A minibinder against a leucine-binding protein domain

A glutamate projects from a helix at the heart of this site, with leucine and valine side chains nearby and arginines around the edge. It belongs to the target, a leucine-binding protein domain-containing protein from Enterobacterales, and the binder is a helical minibinder of 67 residues. Plausible as they may look, all structures and binding effects described here are computed, not measured.

Target sequence: MTRIACVACLDARRSVHTTTFLRAVELAQGALLPDNVELRLFDDGASADGARQAIQQVMDWKADAVVGHFASASADVAAPYYAQHQRPLFLPAATAHLLTEHATTYRLCDSDKDYGRWLQQLMIQQAWLPALITHDGSLHGASVAGQIDGAMETVFPQVLKTNTTVFSGSYSASLDYAVTWAKQSTEQARLILTDDAWSAALVPELLARGVSLPARHIYVAGLQPLPVGDAAMRIRAIWRRRWGDEPGCYFWETLAALEVACRFPDIPSQTVMGQLRFDALRESRPGSYRLWQAGVEGLRRVDSLDRVEV

Starting binder: MEEAFEAEARALLEARGIPHRVPADGPGIIILIARSLLNDDDEDDRDLRRRLERLWRRYVRAARAAQ

Predicted complex (target, then binder):
């Protein structure tokens, strides 16, 4: 019996990821994982203090592998601890740059650094530079903005005149920023919102606040794997039948993390996200970067623009 | 089918007096969270774990058959 600890914030009022995490764990156990696997949930409160408590519970249970520590604040505490105690850790959602420096830590999502590099290359390829990079003042918003800025070190001028603005912030901060930006921008200007701004609610709320779409060029730089293989299509159909919408952020990465964790140290070549390999730094680098454009009917993926080398 | 399994899971928790303010999002999720709340040193909790494990196996079998 292989024991896999599944660690995230278990209070949906405190984390937008809780429901997606719980659904992924349930579907994996019912549809993907072998019968010789025991899953147990642990609450880290999406915090450093909660992570310390969860780690003790995970170790007391004698988990063979850990999937989770969804928030980077939790993973930063957990990764060195599990490395010191030879417990493999599989990160479905923690994007902080240096997490995989710890010997037993494997990442199933894209890192903030790789995301910043992708967005920089997208802007170079589209001739959208120079760009104003700004954020909402939160730790996550500023961190993401800094990775975009750091990736552009040699081409990031201190010129304020530009047609391109990048705003990194929470959903609500991004909505407020976009409304203000639209009142002040020209028709040649464009706004790129980062990953937390992606929501089916974004376009309806922009329209309700009087933003003209698509005349105001508003994009969202998202992280969505969008797998299309037979297993992924079957699981997506189960999700739609039970819940009526599309899987949330990090659902596919959580499933893949569980597939890998239950077979470790034999890392499978195929997962629900397709072919999986880890580099020398234990990064899978799925390259799930997607560019979306706001229009009157919602966010539409602009797939001609989002395929760049990182 | 999923409603019947969810109702049975909640009845087991209610009979033991365990809070069930977890997301009402399916029987598997309720069972997973309930198993995480159990104290392995408590005899009533060991009995409830065995009942939840049997319910889980029935649910997984039914879910696989529906695929």
């Amino acid at each position: 019996m292989t024991r896999i600890a599944c660690v995230a914030c278990l209070d949906a009022r405190r984390s937008v990821h809780t429901t997606t995490f719980l659904r992924a764990v349930e579907l994996a156990q019912g549809a993907l994982l072998p019968d010789n696997v025991e899953l147990r949930l642990f609450d880290d409160g999406a915090s450093a203090d909660g992570a310390r408590q969860a780690i003790q519970q995970v170790m007391d249970w004698k988990a063979d592998a850990v999937v989770g520590h969804f928030a980077s604040a939790s993973a930063d505490v957990a990764a060195p601890y599990y490395a010191q105690h030879q417990r493999p850790l599989f990160l479905p959602a923690a994007t902080a740059h240096l997490l995989t420096e710890h010997a037993t830590t494997y990442r199933l999502c894209d890192s903030d650094k790789d995301y910043g590099r992708w967005l920089q290359q997208l802007m170079i390829q589209q001739a959208w530079l120079p760009a104003l990079i700004t954020h909402d003042g939160s730790l996550h918003g500023a961190s993401v903005a800094g990775q975009i800025d750091g990736a552009m070190e040699t081409v990031f001028p201190q010129v304020l005149k530009t047609n391109t603005t990048v705003f990194s912030g929470s959903y609500s901060a991004s909505l407020d920023y976009a409304v203000t930006w639209a009142k002040q921008s020209t028709e040649q200007a464009r706004l790129i919102l980062t990953d937390d701004a992606w929501s089916a609610a974004l376009v309806p709320e922009l329209l309700a606040r009087g933003v003209s779409l698509p005349a105001r060029h508003i994009y969202v730089a998202g992280l969505q794997p969008l797998p299309v293989g037979d297993a992924a299509m079957r699981i997506r159909a189960i999700w739609r039948r039970r819940w009526g919408d599309e899987p949330g952020c990090y659902f596919w990465e959580t499933l893949a993390a569980l597939e890998v964790a239950c077979r470790f140290p034999d890392i499978p070549s195929q997962t629900v996200m397709g072919q999986l390999r880890f580099d020398a730094l234990r990064e899978s680098r799925p390259g799930s970067y997607r560019l979306w454009q706001a229009g009157v009917e919602g966010l539409r993926r602009v797939d001609s623009l989002d395929r760049v080398e990182v | 089918m999923e409603e019947a399994f969810e109702a049975e899971a909640r009845a087991l928790l209610e009979a033991r007096g365990i809070p069930h303010r977890v997301p009402a999002d399916g029987p598997g999720i309720i069972i997973l969270i309930a198993r995480s709340l159990l104290n392995d040193d408590d005899e009533d909790d060991r009995d409830l774990r065995r009942r939840l494990e049997r319910l889980w196996r029935r649910y997984v079998r039914a879910a696989r058959a529906a695929q």

In the starting model, the binder's second helix lies across target Leu22, Arg23, Val25, Leu41 and that glutamate, Glu26, while its third helix passes target Gln29 and Gly30. From the binder's loops, Asp25 pairs with target Arg23 and Asp40 with target Arg40. Every substitution is in the binder, and each variant is compared with the parent sequence, meaning the best design up to that point.

The first variant is Ile29→Leu + Ser36→Pro + Trp56→Phe. Ile29 rests on target Leu22, Arg23 and Glu26, Ser36 sits against target Leu41 and hydrogen-bonds to its backbone, and Trp56 lies on target Gln29. In this variant, predicted recognition of the target is poorer than in the parent sequence. No reliable bound arrangement emerges. Proline is a natural suspect because it disrupts helical hydrogen bonding, but any of the three changes could be responsible.

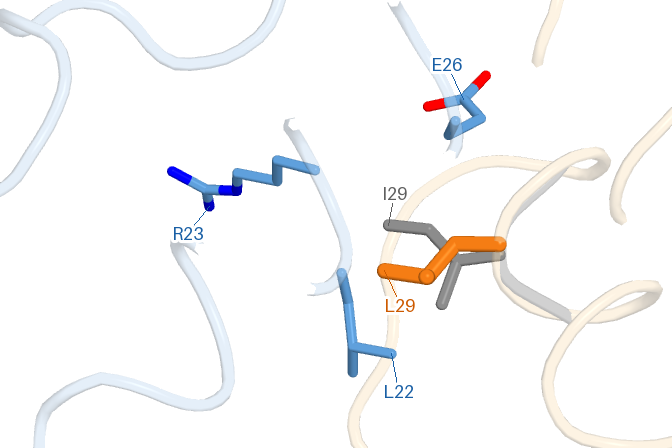
Ile29→Leu, laid onto the parent's pose beside target Leu22, Arg23 and Glu26, with the old side chain gray, the new one orange and target residues blue. Dashes in these pictures mark polar contacts in a single prediction; the description keeps to bonds found in a majority of the models.

Ile29→Phe changes only the second-helix residue that covers target Leu22, Arg23 and Glu26. It leaves the binder's predicted hold on the target looser than the parent's. Again the binder cannot be placed with confidence. The spot may suit the particular shape of isoleucine, which branches close to the backbone, better than it suits a broad ring.

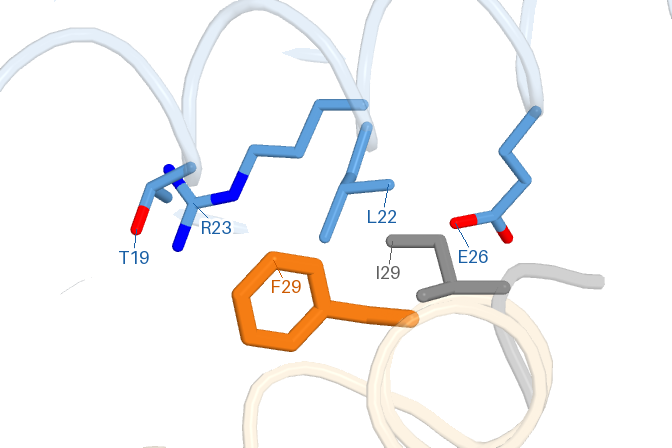
Ile29→Phe with target Thr19, Leu22, Arg23 and Glu26.

In Ala9→Ile + Ile33→Leu + Tyr59→Phe, the old Ala9 has no lasting target contact, Ile33 touches target Leu22, and Tyr59 hydrogen-bonds to target Glu26 and Arg242. The combination is predicted to strengthen binding and becomes the parent sequence. Leu33 reaches target Leu10 and Leu41 as well as Leu22. Phe59, lacking the hydroxyl, leans on target Glu26, which now hydrogen-bonds to the backbone of binder Gly28 and Ile29. Some outlying contacts go, including the salt bridge from binder Glu2 to target Arg242. Fuller coverage of the target's leucines is a reasonable explanation, though the substitutions are not separated.

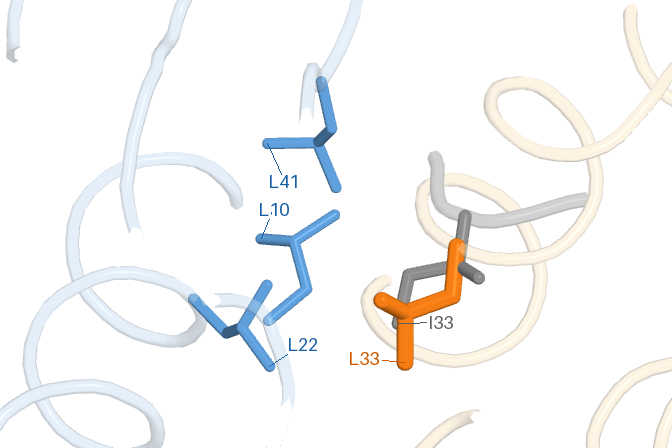
Ile33→Leu with target Leu10, Leu22 and Leu41.

Ser36→Glu + Trp56→Tyr replaces the serine against target Leu41 and the tryptophan on target Gln29. With the parent sequence as the baseline, the pair sharply lowers predicted affinity. There is no trustworthy complex to inspect. Since serine approaches the target's backbone closely, a longer, charged side chain may find too little room and too little water there, but the tyrosine could also contribute.

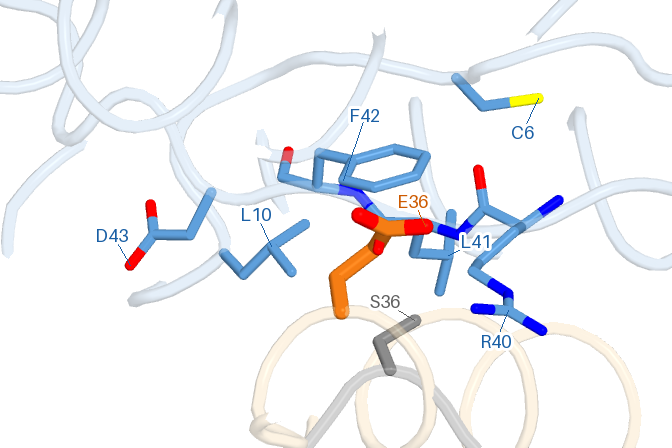
Ser36→Glu, laid onto the parent's pose near target Leu10, Arg40, Leu41, Phe42 and Asp43.

Ile29→Leu now comes alone, at a residue that contacts target Leu22, Arg23 and Glu26 and offers the glutamate a backbone hydrogen bond. Once it is made, the modelled interaction is severely undermined, and the binder has no convincing placement. Leucine and isoleucine are isomers, so greasiness and volume seem insufficient. As with phenylalanine, the likely issue is shape.

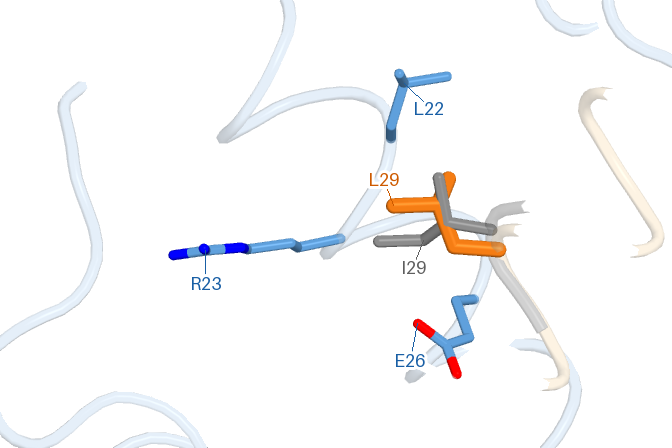
Ile29→Leu with target Leu22, Arg23 and Glu26.

Arg35→Lys alters a second-helix residue that by now only grazes target Glu38 and Leu39. The predicted consequence is stronger binding, and the lysine is carried forward. It keeps the positive charge but makes no persistent contact with the target. Hydrogen bonds from binder Asp25 to target Trp243 and from binder Ser36 to target Leu41 also disappear, so the contacts do not explain the gain.

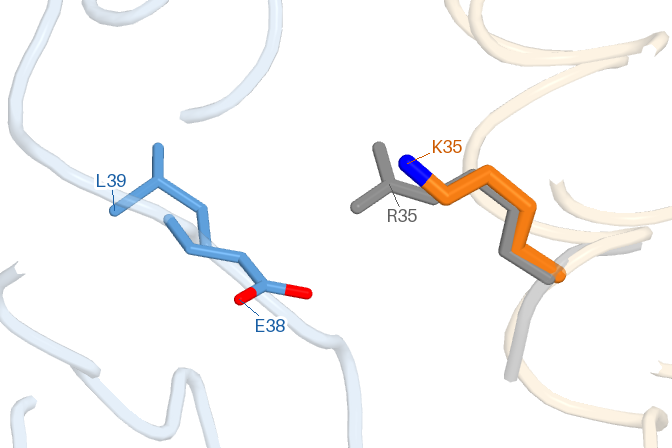
Arg35→Lys with target Glu38 and Leu39.

Ile9→Ala + Leu33→Ile + Asp47→Glu restores two starting residues and lengthens an acid in the third helix. Of the old residues, only Leu33 steadily meets the target, at Leu10 and Leu22. In this variant, computed recognition is poorer than in the parent sequence. Ile33 merely brushes target Leu22 and Leu41 and misses Leu10. That fits a need for bulk farther from the backbone at position 33, although the other changes may share the blame.

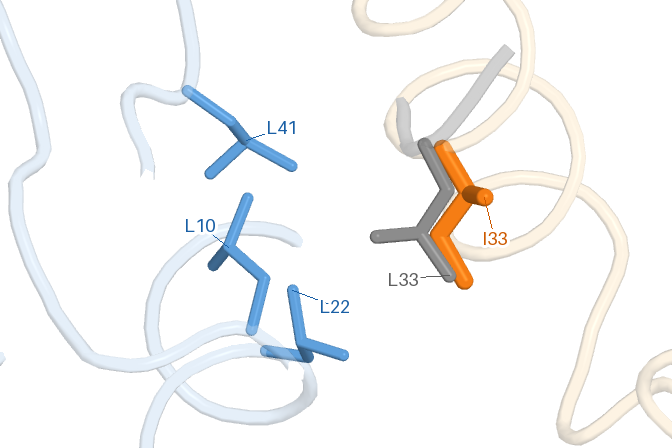
Leu33→Ile with target Leu10, Leu22 and Leu41.

Next is Glu2→Arg + Ser36→Gly + Ala65→Glu. In the current parent, Glu2 again pairs with target Arg242, Ser36 rests on target Leu41, and Ala65 has no regular partner on the target. These changes leave the predicted hold much looser, with no well-defined complex. Charge reversal at position 2 could repel the target arginine, and glycine could both surrender the leucine contact and fray the second helix.

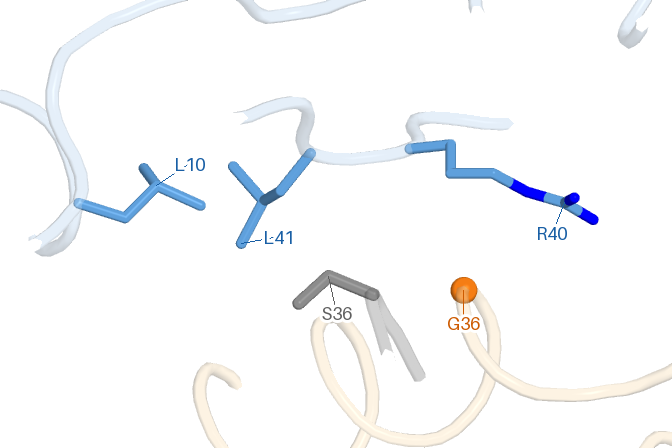
Ser36→Gly with target Leu10, Arg40 and Leu41.

Pro19→Glu + Arg64→Gly replaces a loop proline that makes no stable target contact and a third-helix arginine that hydrogen-bonds to the backbone of target Gly30. The pair strengthens predicted binding, and both enter the parent sequence. Neither new residue engages the target, and binder Asp25 loses its salt bridge to target Arg23. Nothing in these contacts accounts for the improvement.

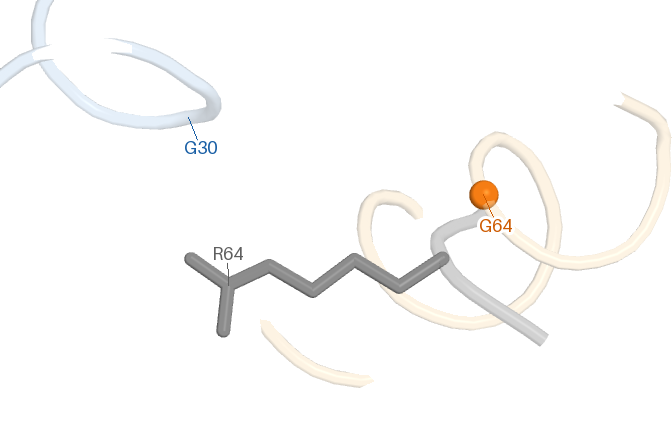
Arg64→Gly with target Gly30.

In Gly28→Tyr + Phe59→Lys + Gln67→Asp, the old Gly28 skims target Glu26, Phe59 lightly touches target Glu26 and Arg242, and the terminal Gln67 lies against target Arg241. Relative to the parent sequence, the set greatly lowers expected affinity. The binder shifts on the target. Tyr28 presses on target Glu26 and Arg242, Asp67 meets target Ile238 and pairs with Arg241, and Lys59 holds no contact. Binder Arg21 and Asp25 gain salt bridges, but binder Glu2 loses its own, Ile29 leaves target Arg23, and Leu32 leaves target Glu26. New charge pairs at the rim apparently do not repay disturbed packing at the centre.

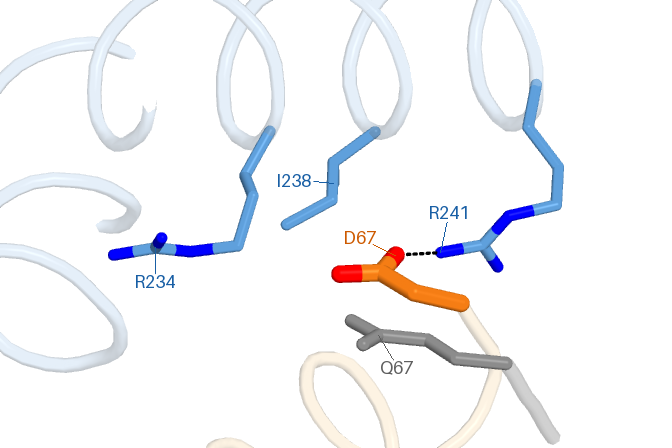
Gln67→Asp with target Arg234, Ile238 and Arg241.

Gly28→Asn + Ser36→Trp enlarges two small residues of the second helix, one just reaching target Glu26 and the other set against target Leu41. Once both changes are made, the predicted interaction is badly undermined. No dependable binding mode remains. An indole may simply be too large where the serine sits, though an effect of the asparagine cannot be excluded.

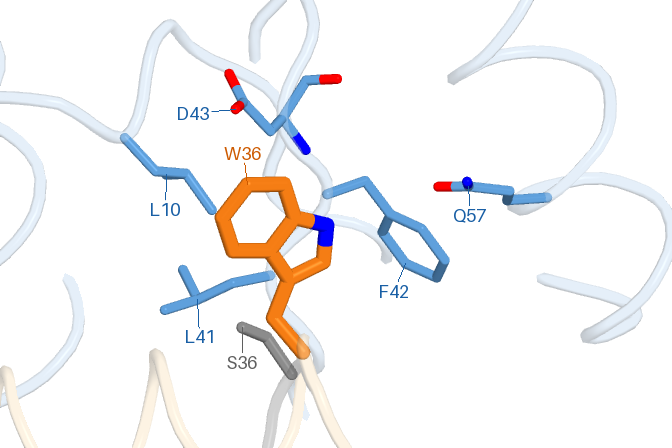
Ser36→Trp, laid onto the parent's pose near target Leu10, Leu41, Phe42, Asp43 and Gln57.

Leu33→Phe puts a ring in place of the leucine that covers target Leu10 and Leu22. The computed consequence is weakened binding. Phenylalanine touches the same leucines, and binder Asp25 even regains its salt bridge to target Arg23, so the contacts give no clear cause. Perhaps the rigid ring fits less comfortably while finding no new partner.

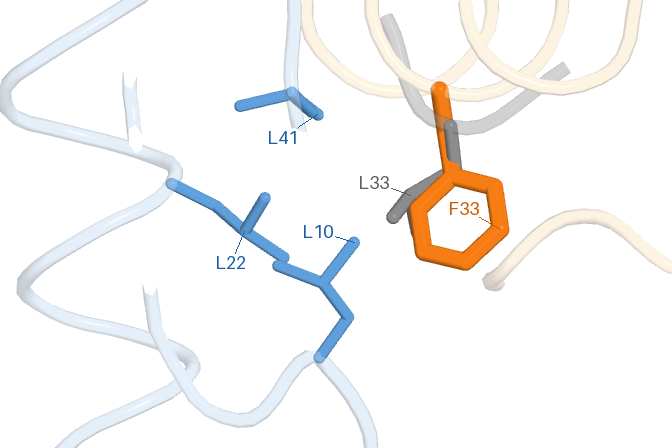
Leu33→Phe with target Leu10, Leu22 and Leu41.

Ile29→Lys + Leu32→Gln + Ser36→Ala runs along one face of the second helix. Ile29 lies on target Leu22 and Arg23, Leu32 on target Val25, Glu26 and Leu41, and Ser36 on target Leu41. In this variant, predicted recognition is far poorer than in the parent sequence, and the binder finds no credible seat. Polar side chains probably cover this largely nonpolar surface badly, and the lysine would also bring positive charge near target Arg23.

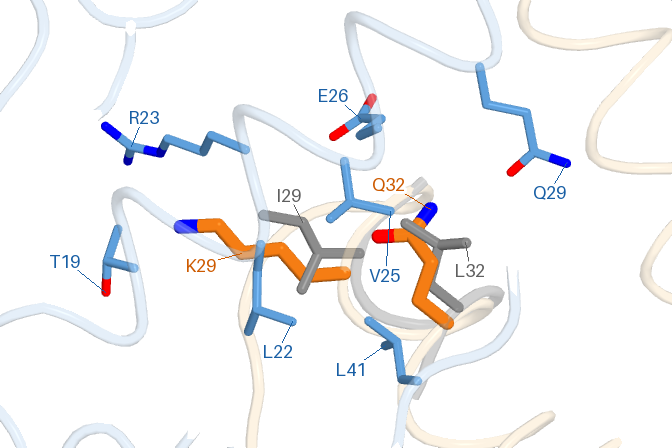
Leu32→Gln and Ile29→Lys, laid onto the parent's pose near target Leu22, Arg23, Val25, Glu26 and Leu41.

In Gly28→Lys + Leu33→Tyr + Trp56→Lys, the old Gly28 makes glancing contact with target Glu26, Leu33 covers target Leu10 and Leu22, and Trp56 spreads over target Glu26, Gln29 and Gly30. The combination leaves the predicted hold tighter and becomes the parent sequence. Lys28 lies along target Glu26 and forms a salt bridge with it, despite the like charge of target Arg242 nearby. Tyr33 keeps the leucine contacts and hydrogen-bonds to the backbone of target Leu10, while Lys56 scarcely reaches target Gln29. Binder Asp25 recovers its bonds to target Arg23 and Trp243, and binder Glu2 lets go of target Arg242. The tyrosine hydroxyl may supply an anchor that phenylalanine lacks, but the gain belongs to the three changes together.

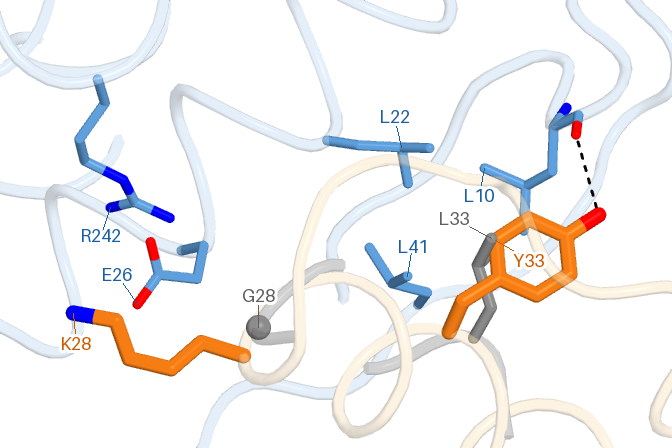
Leu33→Tyr and Gly28→Lys with target Leu10, Leu22, Glu26, Leu41 and Arg242.

Lys56→Trp returns the starting residue to a third-helix position where lysine only brushes target Gln29. It is predicted to weaken binding greatly, and the complex is no longer well defined. Lysine therefore matters here more than its contacts suggest. Earlier parents accommodate tryptophan, so the effect may depend on context: with Lys28 and Tyr33 present, the binder may sit in a way that leaves less room for the ring.

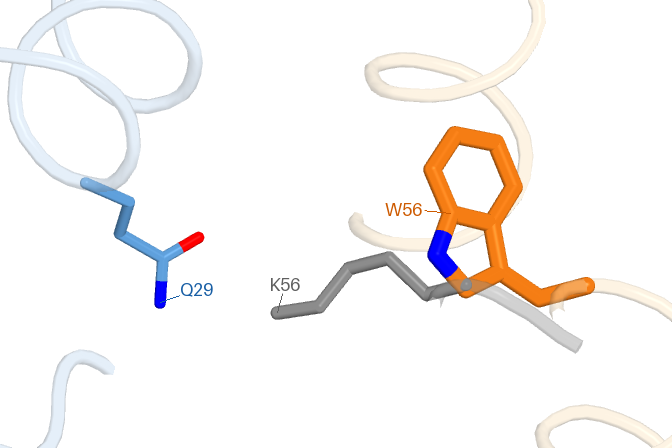
Lys56→Trp with target Gln29.

The best design overall is thus the Gly28→Lys + Leu33→Tyr + Trp56→Lys variant, which also inherits Ile9, Glu19, Lys35, Phe59 and Gly64. It is predicted to bind far better than the starting binder, and its interface is modelled with confidence.

Final binder: MEEAFEAEIRALLEARGIEHRVPADGPKIIILYAKSLLNDDDEDDRDLRRRLERLKRRFVRAAGAAQ

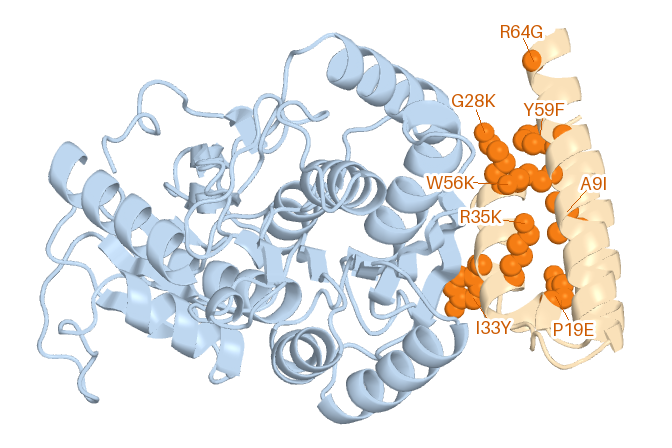
The whole final complex, with the target pale blue, the binder pale orange and side chains that differ from the start as orange spheres.

The predictions favor a binder whose second helix carries the interface. Position 29 is best left as isoleucine, which in the final model contacts target Leu22, Arg23, Glu26 and Trp243. Binder Leu32 covers target Val25, Glu26 and Leu41. Position 33 favors a side chain that reaches target Leu10 as well as Leu22, either leucine or, in the best combination, a tyrosine that also bonds to the target's backbone. That combination includes lysine at 28 to pair with target Glu26 and lysine at 56. Binder Asp25 and Asp40 meet target Arg23 and Arg40 on the flanks, although neither is tested by substitution.

The predictions argue against leucine or phenylalanine at binder position 29, phenylalanine at 33, and tryptophan at 56 in the final setting. They also favor keeping Leu32 nonpolar and Ser36 as serine, with the caution that the losing variants at those positions all carry other changes. Extra salt bridges at the rim look like a poor trade when they come at the cost of the second helix's close fit.